# Side-chain edits to a minibinder against a plant lipid transfer protein-like domain

The target was a rosid protein containing a bifunctional inhibitor/plant lipid transfer protein/seed storage helical domain, and the binder was a 92-residue helical miniprotein.

Target sequence: MVACKNAVIIGGSPSAYCCQRVRVRHFECVCPYVTPKVATLIPIGRTIKQIEGCGRSVPRNFKCGSITTPP

Starting binder: PPPPLSREERQRFMDEQLELIEDIFRDMRRHARRRRRTPRLRRLRRFRERIRDAAREAFERMLRDAERAGISLRELEELAEDLIFFIMPGFN

Structure prediction before any mutation:
């Protein structure tokens, strides 16, 4: 989390160090823990923008627990 | 094979992850205060307990799955970090 803390706090573009970790994380492993309560709190558009800004594609129409990525 | 987490290790994991969320809230409040973003400060205060509650529920599920499936502490920490990364940007 240290690598990405500023991107979370300020909301700007992730640093190169943060992006290095974003590109290799197995985010799909978190999907069982995206409960309905958690899903209401995830800003899907911003989250996808940060991931894609690091050069990692996010699948469209992908169900991850109680969220689904946009078309 | 990694040994099962003790009750003390499970409690420490929960406490540490919830404290990380609180640290992020404190930094967000500090950032918003420096920018004189009063509506942002009200939003952070309003959603703090809701975020902690949702995260605690998810972390409890992670701990139950670790007991059944032999998930290591390192893997649990990575899962929790990923979840926090998904939730917290909505409140900056």
């Amino acid at each position: 989390m240290v690598a990405c803390k500023n991107a979370v706090i300020i909301g700007g573009s992730p640093s190169a160090y943060c992006c290095q970790r974003v590109r290799v994380r197995h985010f799909e492993c978190v999907c069982p823990y995206v409960t309905p309560k958690v899903a209401t709190l995830i800003p899907i558009g911003r989250t996808i923008k940060q991931i894609e800004g690091c050069g990692r594609s996010v699948p469209r129409n992908f169900k991850c627990g109680s969220i689904t990525t946009p078309p | 094979p990694p040994p099962p987490l003790s009750r003390e290790e499970r409690q420490r994991f929960m406490d540490e992850q919830l404290e990380l969320i609180e640290d992020i809230f404190r930094d967000m409040r500090r950032h918003a205060r420096r920018r004189r973003r009063t509506p942002r400060l009200r939003r952070l205060r309003r959603f703090r307990e809701r975020i902690r509650d949702a995260a605690r529920e998810a972390f409890e599920r992670m701990l139950r799955d670790a007991e059944r499936a032999g998930i290591s502490l390192r893997e649990l920490e990575e899962l929790a970090e990923d979840l926090i990364f998904f939730i917290m940007p909505g409140f900056n």

The site on the target combined hydrophobic patches (V8, I9 and I10; F27, V30 and Y33; V38, L41 and I42) with the basic residues K5, R25, K37 and R46. Nothing was tested experimentally, and all structures and binding effects were computed. Each trial edited the template, meaning the best binder up to that point.

1. H31Y+M62I+N92Y changed residues that touched target I10, Y33 and I10/G11, respectively. With these edits, the target was predicted to find the binder a looser partner. Binder Y31 and I62 kept those contacts, and Y92 added hydrogen bonds to the backbone of target I9 and I10, so the contacts did not explain the decline.

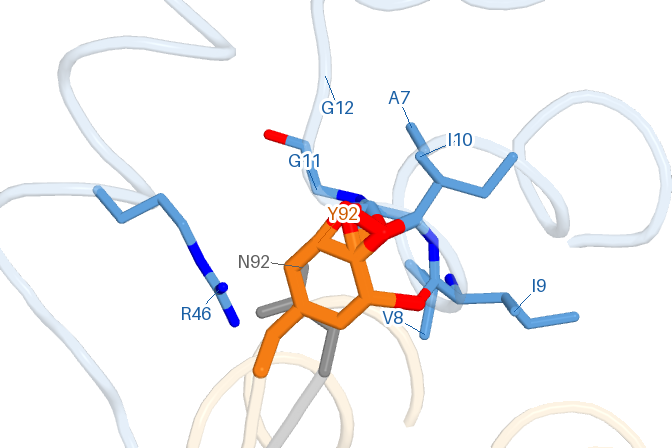
N92Y beside target I9, I10, G11 and R46, with the old side chain gray, the new one orange and target residues blue. Each close-up shows one of several predicted models, with close polar atoms joined by dashes; some don't hold up in repeat predictions, and the text doesn't count them.

2. D27E+F86L+M88L altered a salt bridge to target K5, a ring lying among target F27, V30, I42 and T47, and a contact with target V8. The variant was computed to bind about as strongly as the template, which was retained. Binder E27 and L88 preserved their contacts, while L86 reached only target I42, a loss that appeared tolerable here.

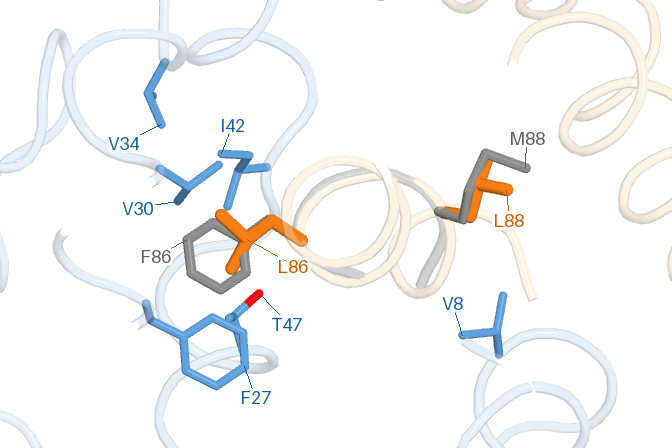
F86L and M88L with target V8, F27, V30, I42 and T47.

3. L79I+P89N edited helix 3, where L79 met target C29 and Y33, and P89 touched target V8 and made a backbone hydrogen bond to R46. The variant was expected to bind more tightly and became the template. Binder I79 additionally reached target V30, and N89 hydrogen-bonded to target Q50, which a proline side chain cannot do. Either gain could have been responsible.

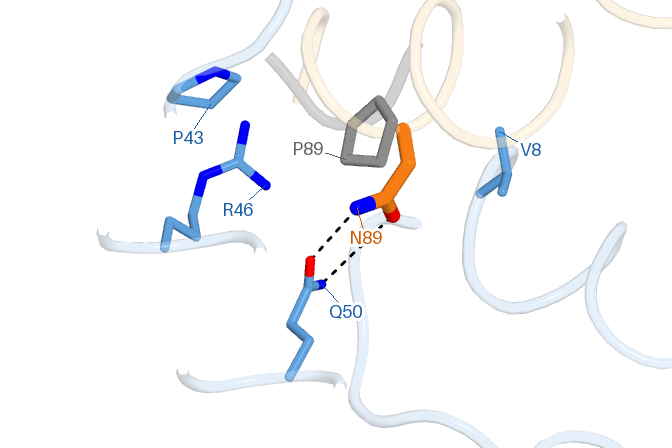
P89N with target V8, R46 and Q50.

4. M28Y+I79L+M88L replaced M28, against target V8 and I9, restored leucine beside target C29, V30 and Y33, and changed M88, which grazed target V8. The modelled result was a far looser partner. Binder Y28 lost target V8, and L79 lost V30. Because M88L had been tolerated in trial 2, the rigid tyrosine and the reversion were the likelier causes.

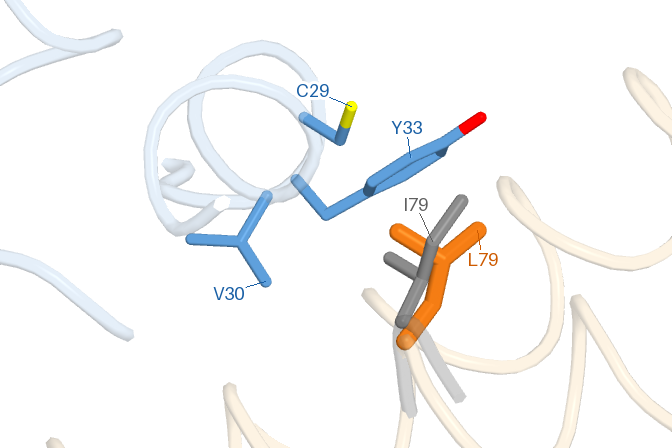
I79L with target C29, V30 and Y33.

5. R50K+D82F+F86L changed a hydrogen bond donor to target T40, the salt bridge partner of target R25, and the ring near target F27 and I42. This variant was predicted to bind much less strongly. Binder K50 lost the hydrogen bond, and F82 lay against target R25 without balancing its charge. F86L had been tolerated before, which pointed to the other edits, although it again shed contacts.

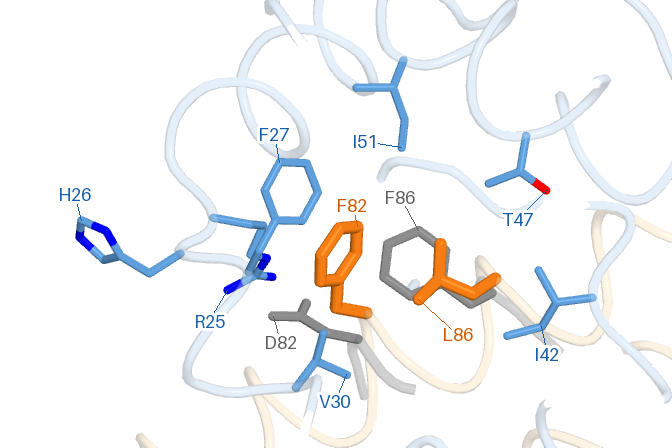
D82F and F86L with target R25, F27, V30 and I42.

6. S6T+D27Q combined a loop position that had no stable target contact with the aspartate paired to target K5. Binding was expected to match the template, which stayed in place. Binder Q27 still touched target I9 but gave up the salt bridge, suggesting that this charge pair contributed little.

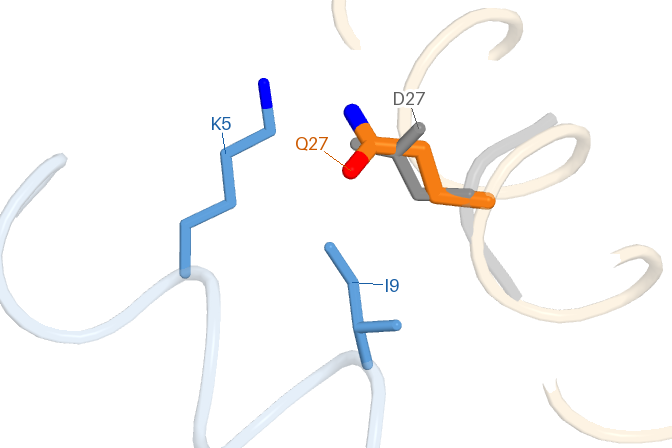
D27Q with target K5 and I9.

7. I21T+F85L changed a helix 1 residue lacking a steady partner and a ring resting on target M1, C4 and V8. The target was predicted to hold this binder more loosely. Binder L85 exchanged target C4 for K5, and binder D27 lost its salt bridge. Binder T21 made no lasting contact, but threonine favors helices poorly and may have disturbed the binder's fold.

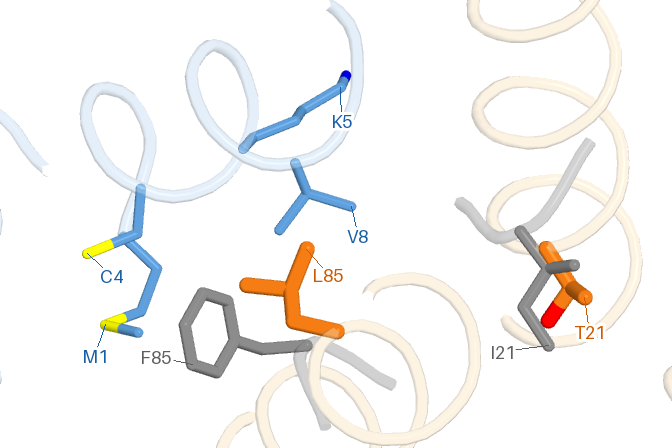
F85L and I21T, with target M1, C4, K5 and V8.

8. H31F+R50D+F91Q altered residues that touched target I9/I10, bonded to target T40, and brushed target L41/R46, respectively. The variant was predicted to bind about as strongly and was not adopted. Binder F31 kept only target I9, and D50 lost the T40 bond, while Q91 bonded to the backbone of target L41. The changes were apparently minor or offsetting.

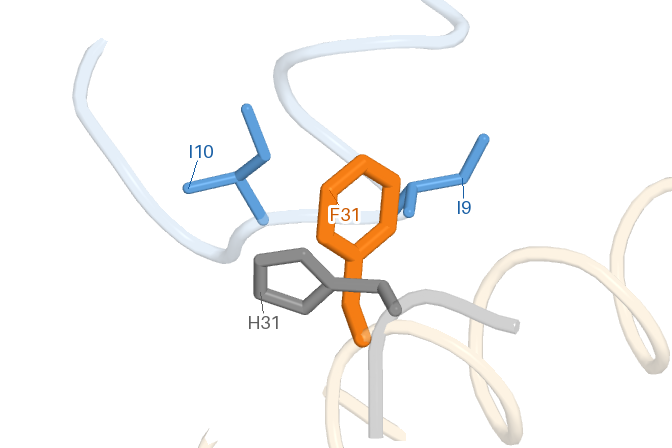
H31F with target I9 and I10.

9. A54Y+A58F placed aromatic rings in helix 2, where A54 met target K37 and V38, and A58 lightly touched target Y33 and V38. The variant was expected to bind less tightly. Both rings made contacts, including a hydrogen bond from binder Y54 to target T35, but binder R61 lost its contact with target Y33, and binder D65 its bond to it. The combined bulk may have displaced these neighbors.

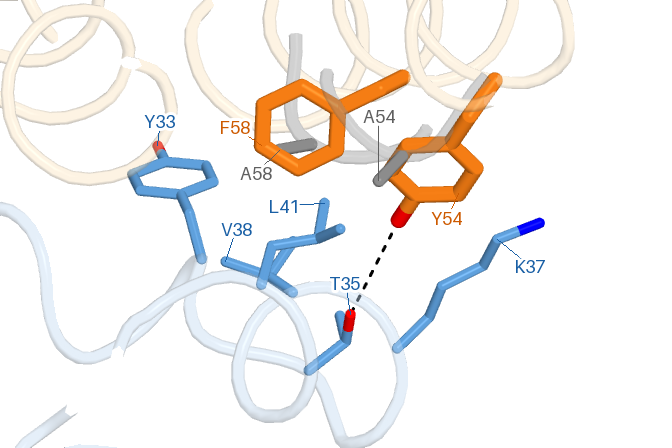
A54Y and A58F with target Y33, T35, K37 and V38.

10. R40M+A54V changed an arginine at the fringe of target I9 and the alanine beside target K37 and V38. The prediction was an essentially unchanged partner, so the template stood. Binder M40 had no stable contact, whereas V54 extended to target L41. There seemed to be room for a modest aliphatic group at 54.

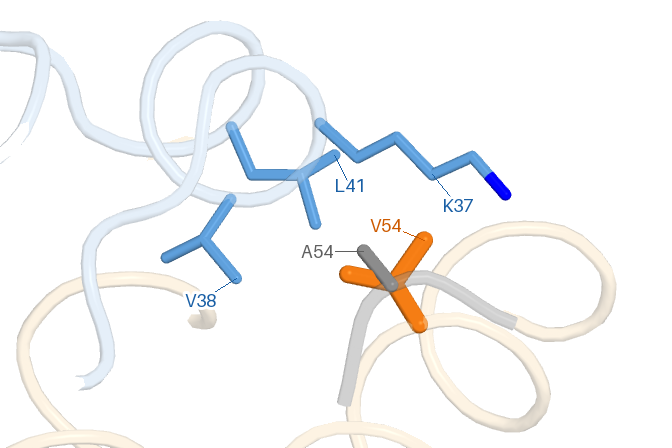
A54V with target K37, V38 and L41.

11. R50K+A58K+I87Y edited residues next to target T40/L41, Y33/V38 and V38/L41, respectively. The variant was computed to bind far less strongly. Binder K50 left the interface, Y87 lost target L41, and binder A54 lost target K37 and V38, although K58 bonded to target T35. Larger, more polar side chains plausibly fitted badly around the hydrophobic V38 and L41.

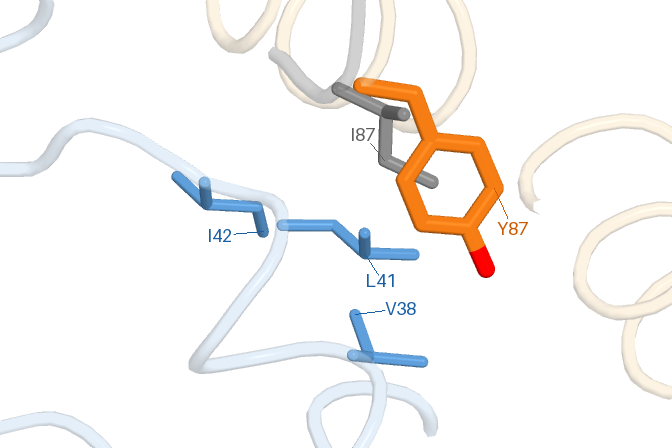
I87Y with target V38, L41 and I42.

12. D27N+R50E+A54L replaced the partners of target K5/I9, T40/L41 and K37/V38. The variant was expected to bind more tightly and was carried forward as the template. Binder N27 kept only target I9, L54 kept only K37, and E50 had no steady partner, while binder I24 and F47 gained target K5 and L41. Reversing the charge at 50 may have suited the basic target, but no edit was isolated.

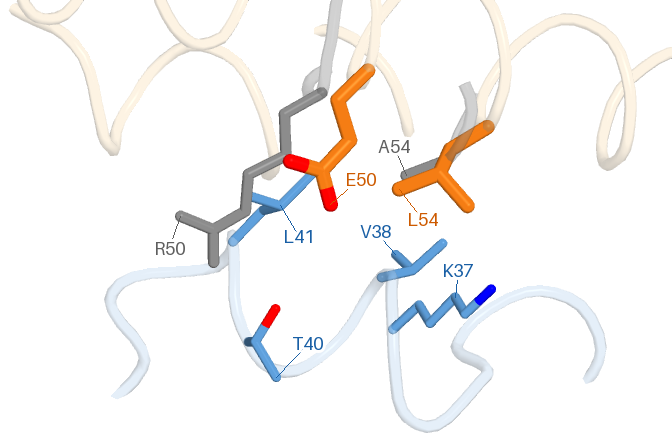
A54L and R50E with target K37, V38, T40 and L41.

13. I79M+F86Y changed both residues flanking target V30, of which I79 also touched target C29 and Y33, and F86 target F27, I42 and T47. The model predicted a looser partner. Binder M79 retained only target C29, and Y86 also lost V30. A flexible chain and a hydroxyl-bearing ring probably matched this hydrophobic patch less well.

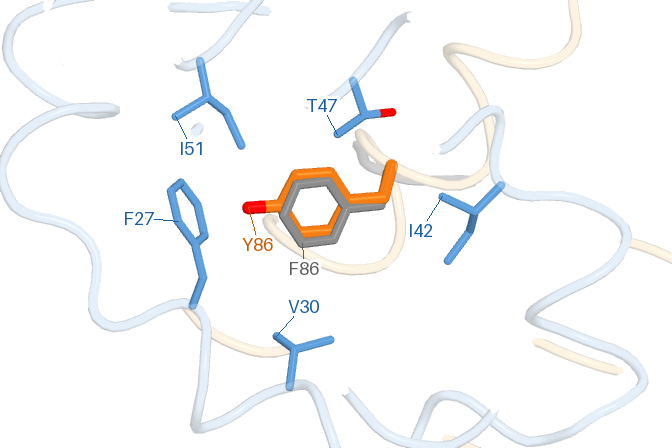
F86Y with target F27, V30, I42 and T47.

14. L54A+F85R restored alanine beside target K37 and replaced the ring covering target M1, C4, K5 and V8. The variant was predicted to bind much less strongly. Binder A54 regained target V38, while R85 kept only C4 and V8. A positive charge on a nonpolar patch next to target K5 was a likely cause, though the reversion may have contributed.

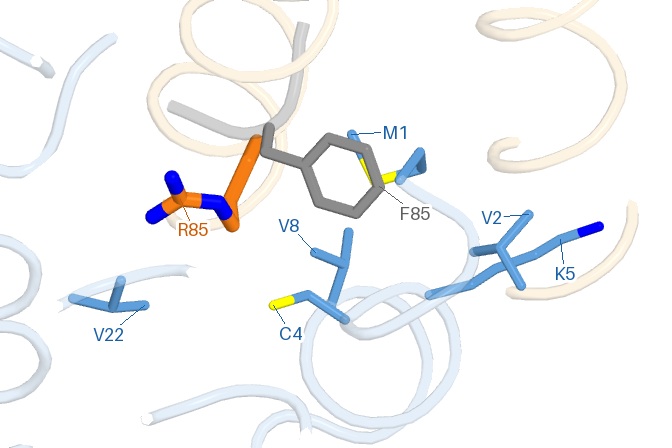
F85R with target M1, C4, K5 and V8.

15. D65I+E81L+F85R changed the aspartate hydrogen-bonded to target Y33, a glutamate skirting target M1, V2 and R25, and the ring over target C4 and V8. Binding was expected to be far weaker than the template's. Binder I65 could not bond to Y33, L81 met target V8, and R85 shifted toward target Q50. A second large decline with F85R strengthened the suspicion against arginine there.

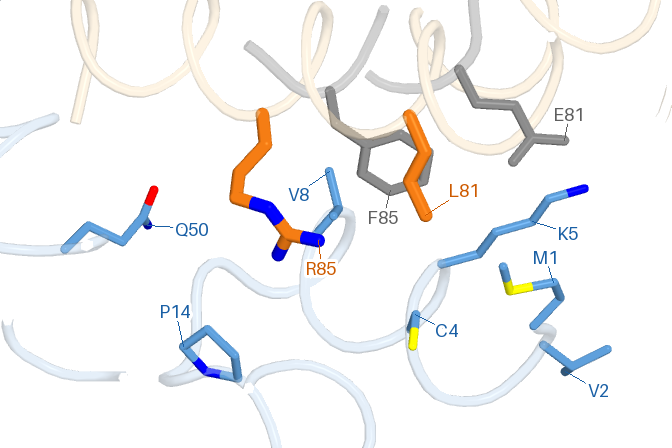
F85R and E81L with target M1, C4, V8 and Q50.

16. H31F+F85L edited the histidine against target I10 and the ring on target M1, C4, K5 and V8. The target was predicted to find this an equivalent partner, and the template was kept. Binder F31 retained target I10, and L85 retained M1 and V8. Position 85 thus seemed to need hydrophobicity more than aromaticity, making I21T the likelier liability in trial 7.

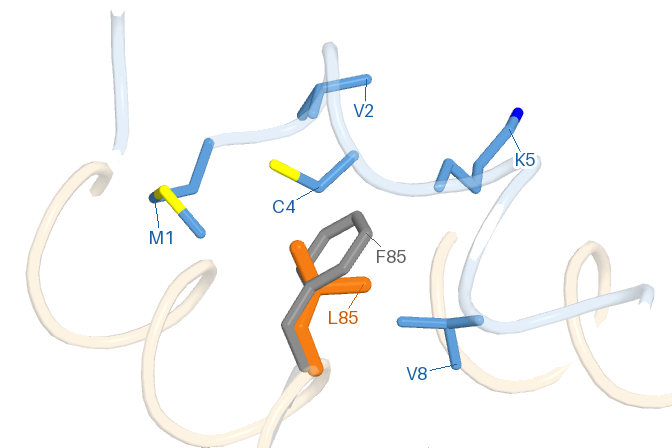
F85L with target M1, C4, K5 and V8.

17. M62I+D65V changed two residues touching target Y33, with D65 also hydrogen-bonded to it. The variant was predicted to bind less strongly. Both replacements still touched the ring, but the bond was gone. Its loss could have mattered, as could β-branching within helix 2; M62I had also accompanied the decline in trial 1.

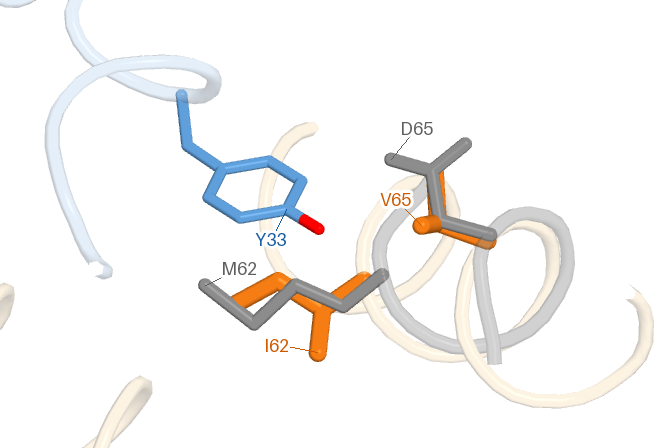
M62I and D65V with target Y33.

18. L54K+R61I+E81S replaced the leucine against target K37, an arginine touching target Y33 and bonded to the backbone of P32, and a glutamate near target M1. The variant was expected to bind less tightly. Binder K54 gained target T40 and L41 but brought a like charge beside K37, I61 lost the backbone bond, and S81 only grazed M1. The charge or the missing bond may have outweighed the gains.

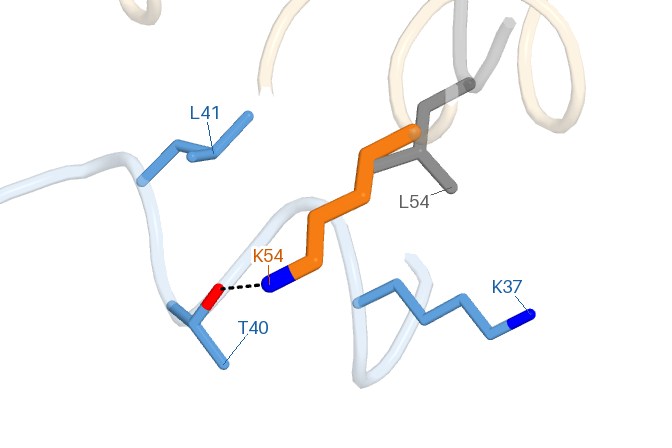
L54K with target K37, T40 and L41.

The best design overall came from trial 12 and carried D27N+R50E+A54L+L79I+P89N. It was predicted to bind far better than the starting binder, with a confidently modelled interface.

Final binder: PPPPLSREERQRFMDEQLELIEDIFRNMRRHARRRRRTPRLRRLRRFREEIRDLAREAFERMLRDAERAGISLRELEEIAEDLIFFIMNGFN

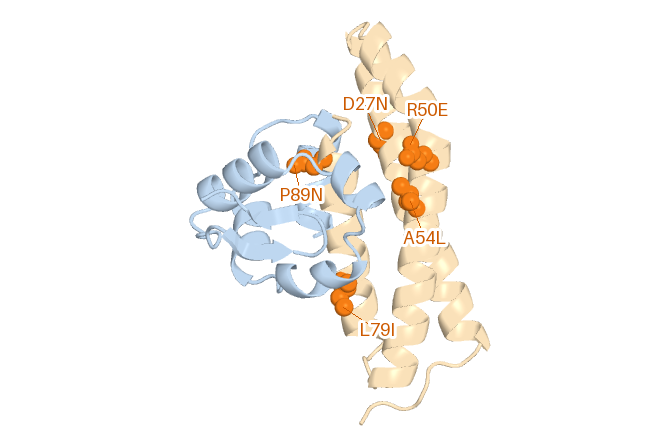
The final complex, with the target pale blue, the binder pale orange and side chains that differ from the start as orange spheres.

The predictions favored a hydrophobic face on binder helix 3: isoleucine at 79 against target V30, phenylalanine or leucine at 85 over target V8, phenylalanine at 86 by target F27 and I42, and isoleucine at 87 against target V38 and L41. Binder M28 covered target V8 and I9, and M62 met target Y33. Around this core, the favored designs had binder D82 paired with target R25, D65 bonded to target Y33, R61 to the target P32 backbone and N89 to target Q50. Position 54 accepted aliphatic residues, 50 accepted acidic ones, and 27 needed no charge.

Since edits were always combined, the cautions remain inferences. The predictions disfavored arginine at binder position 85, lysine at 50, 54 or 58, added aromatic bulk at 28, 54, 58 or 87, and hydrophobic replacements for R61, D65 or D82.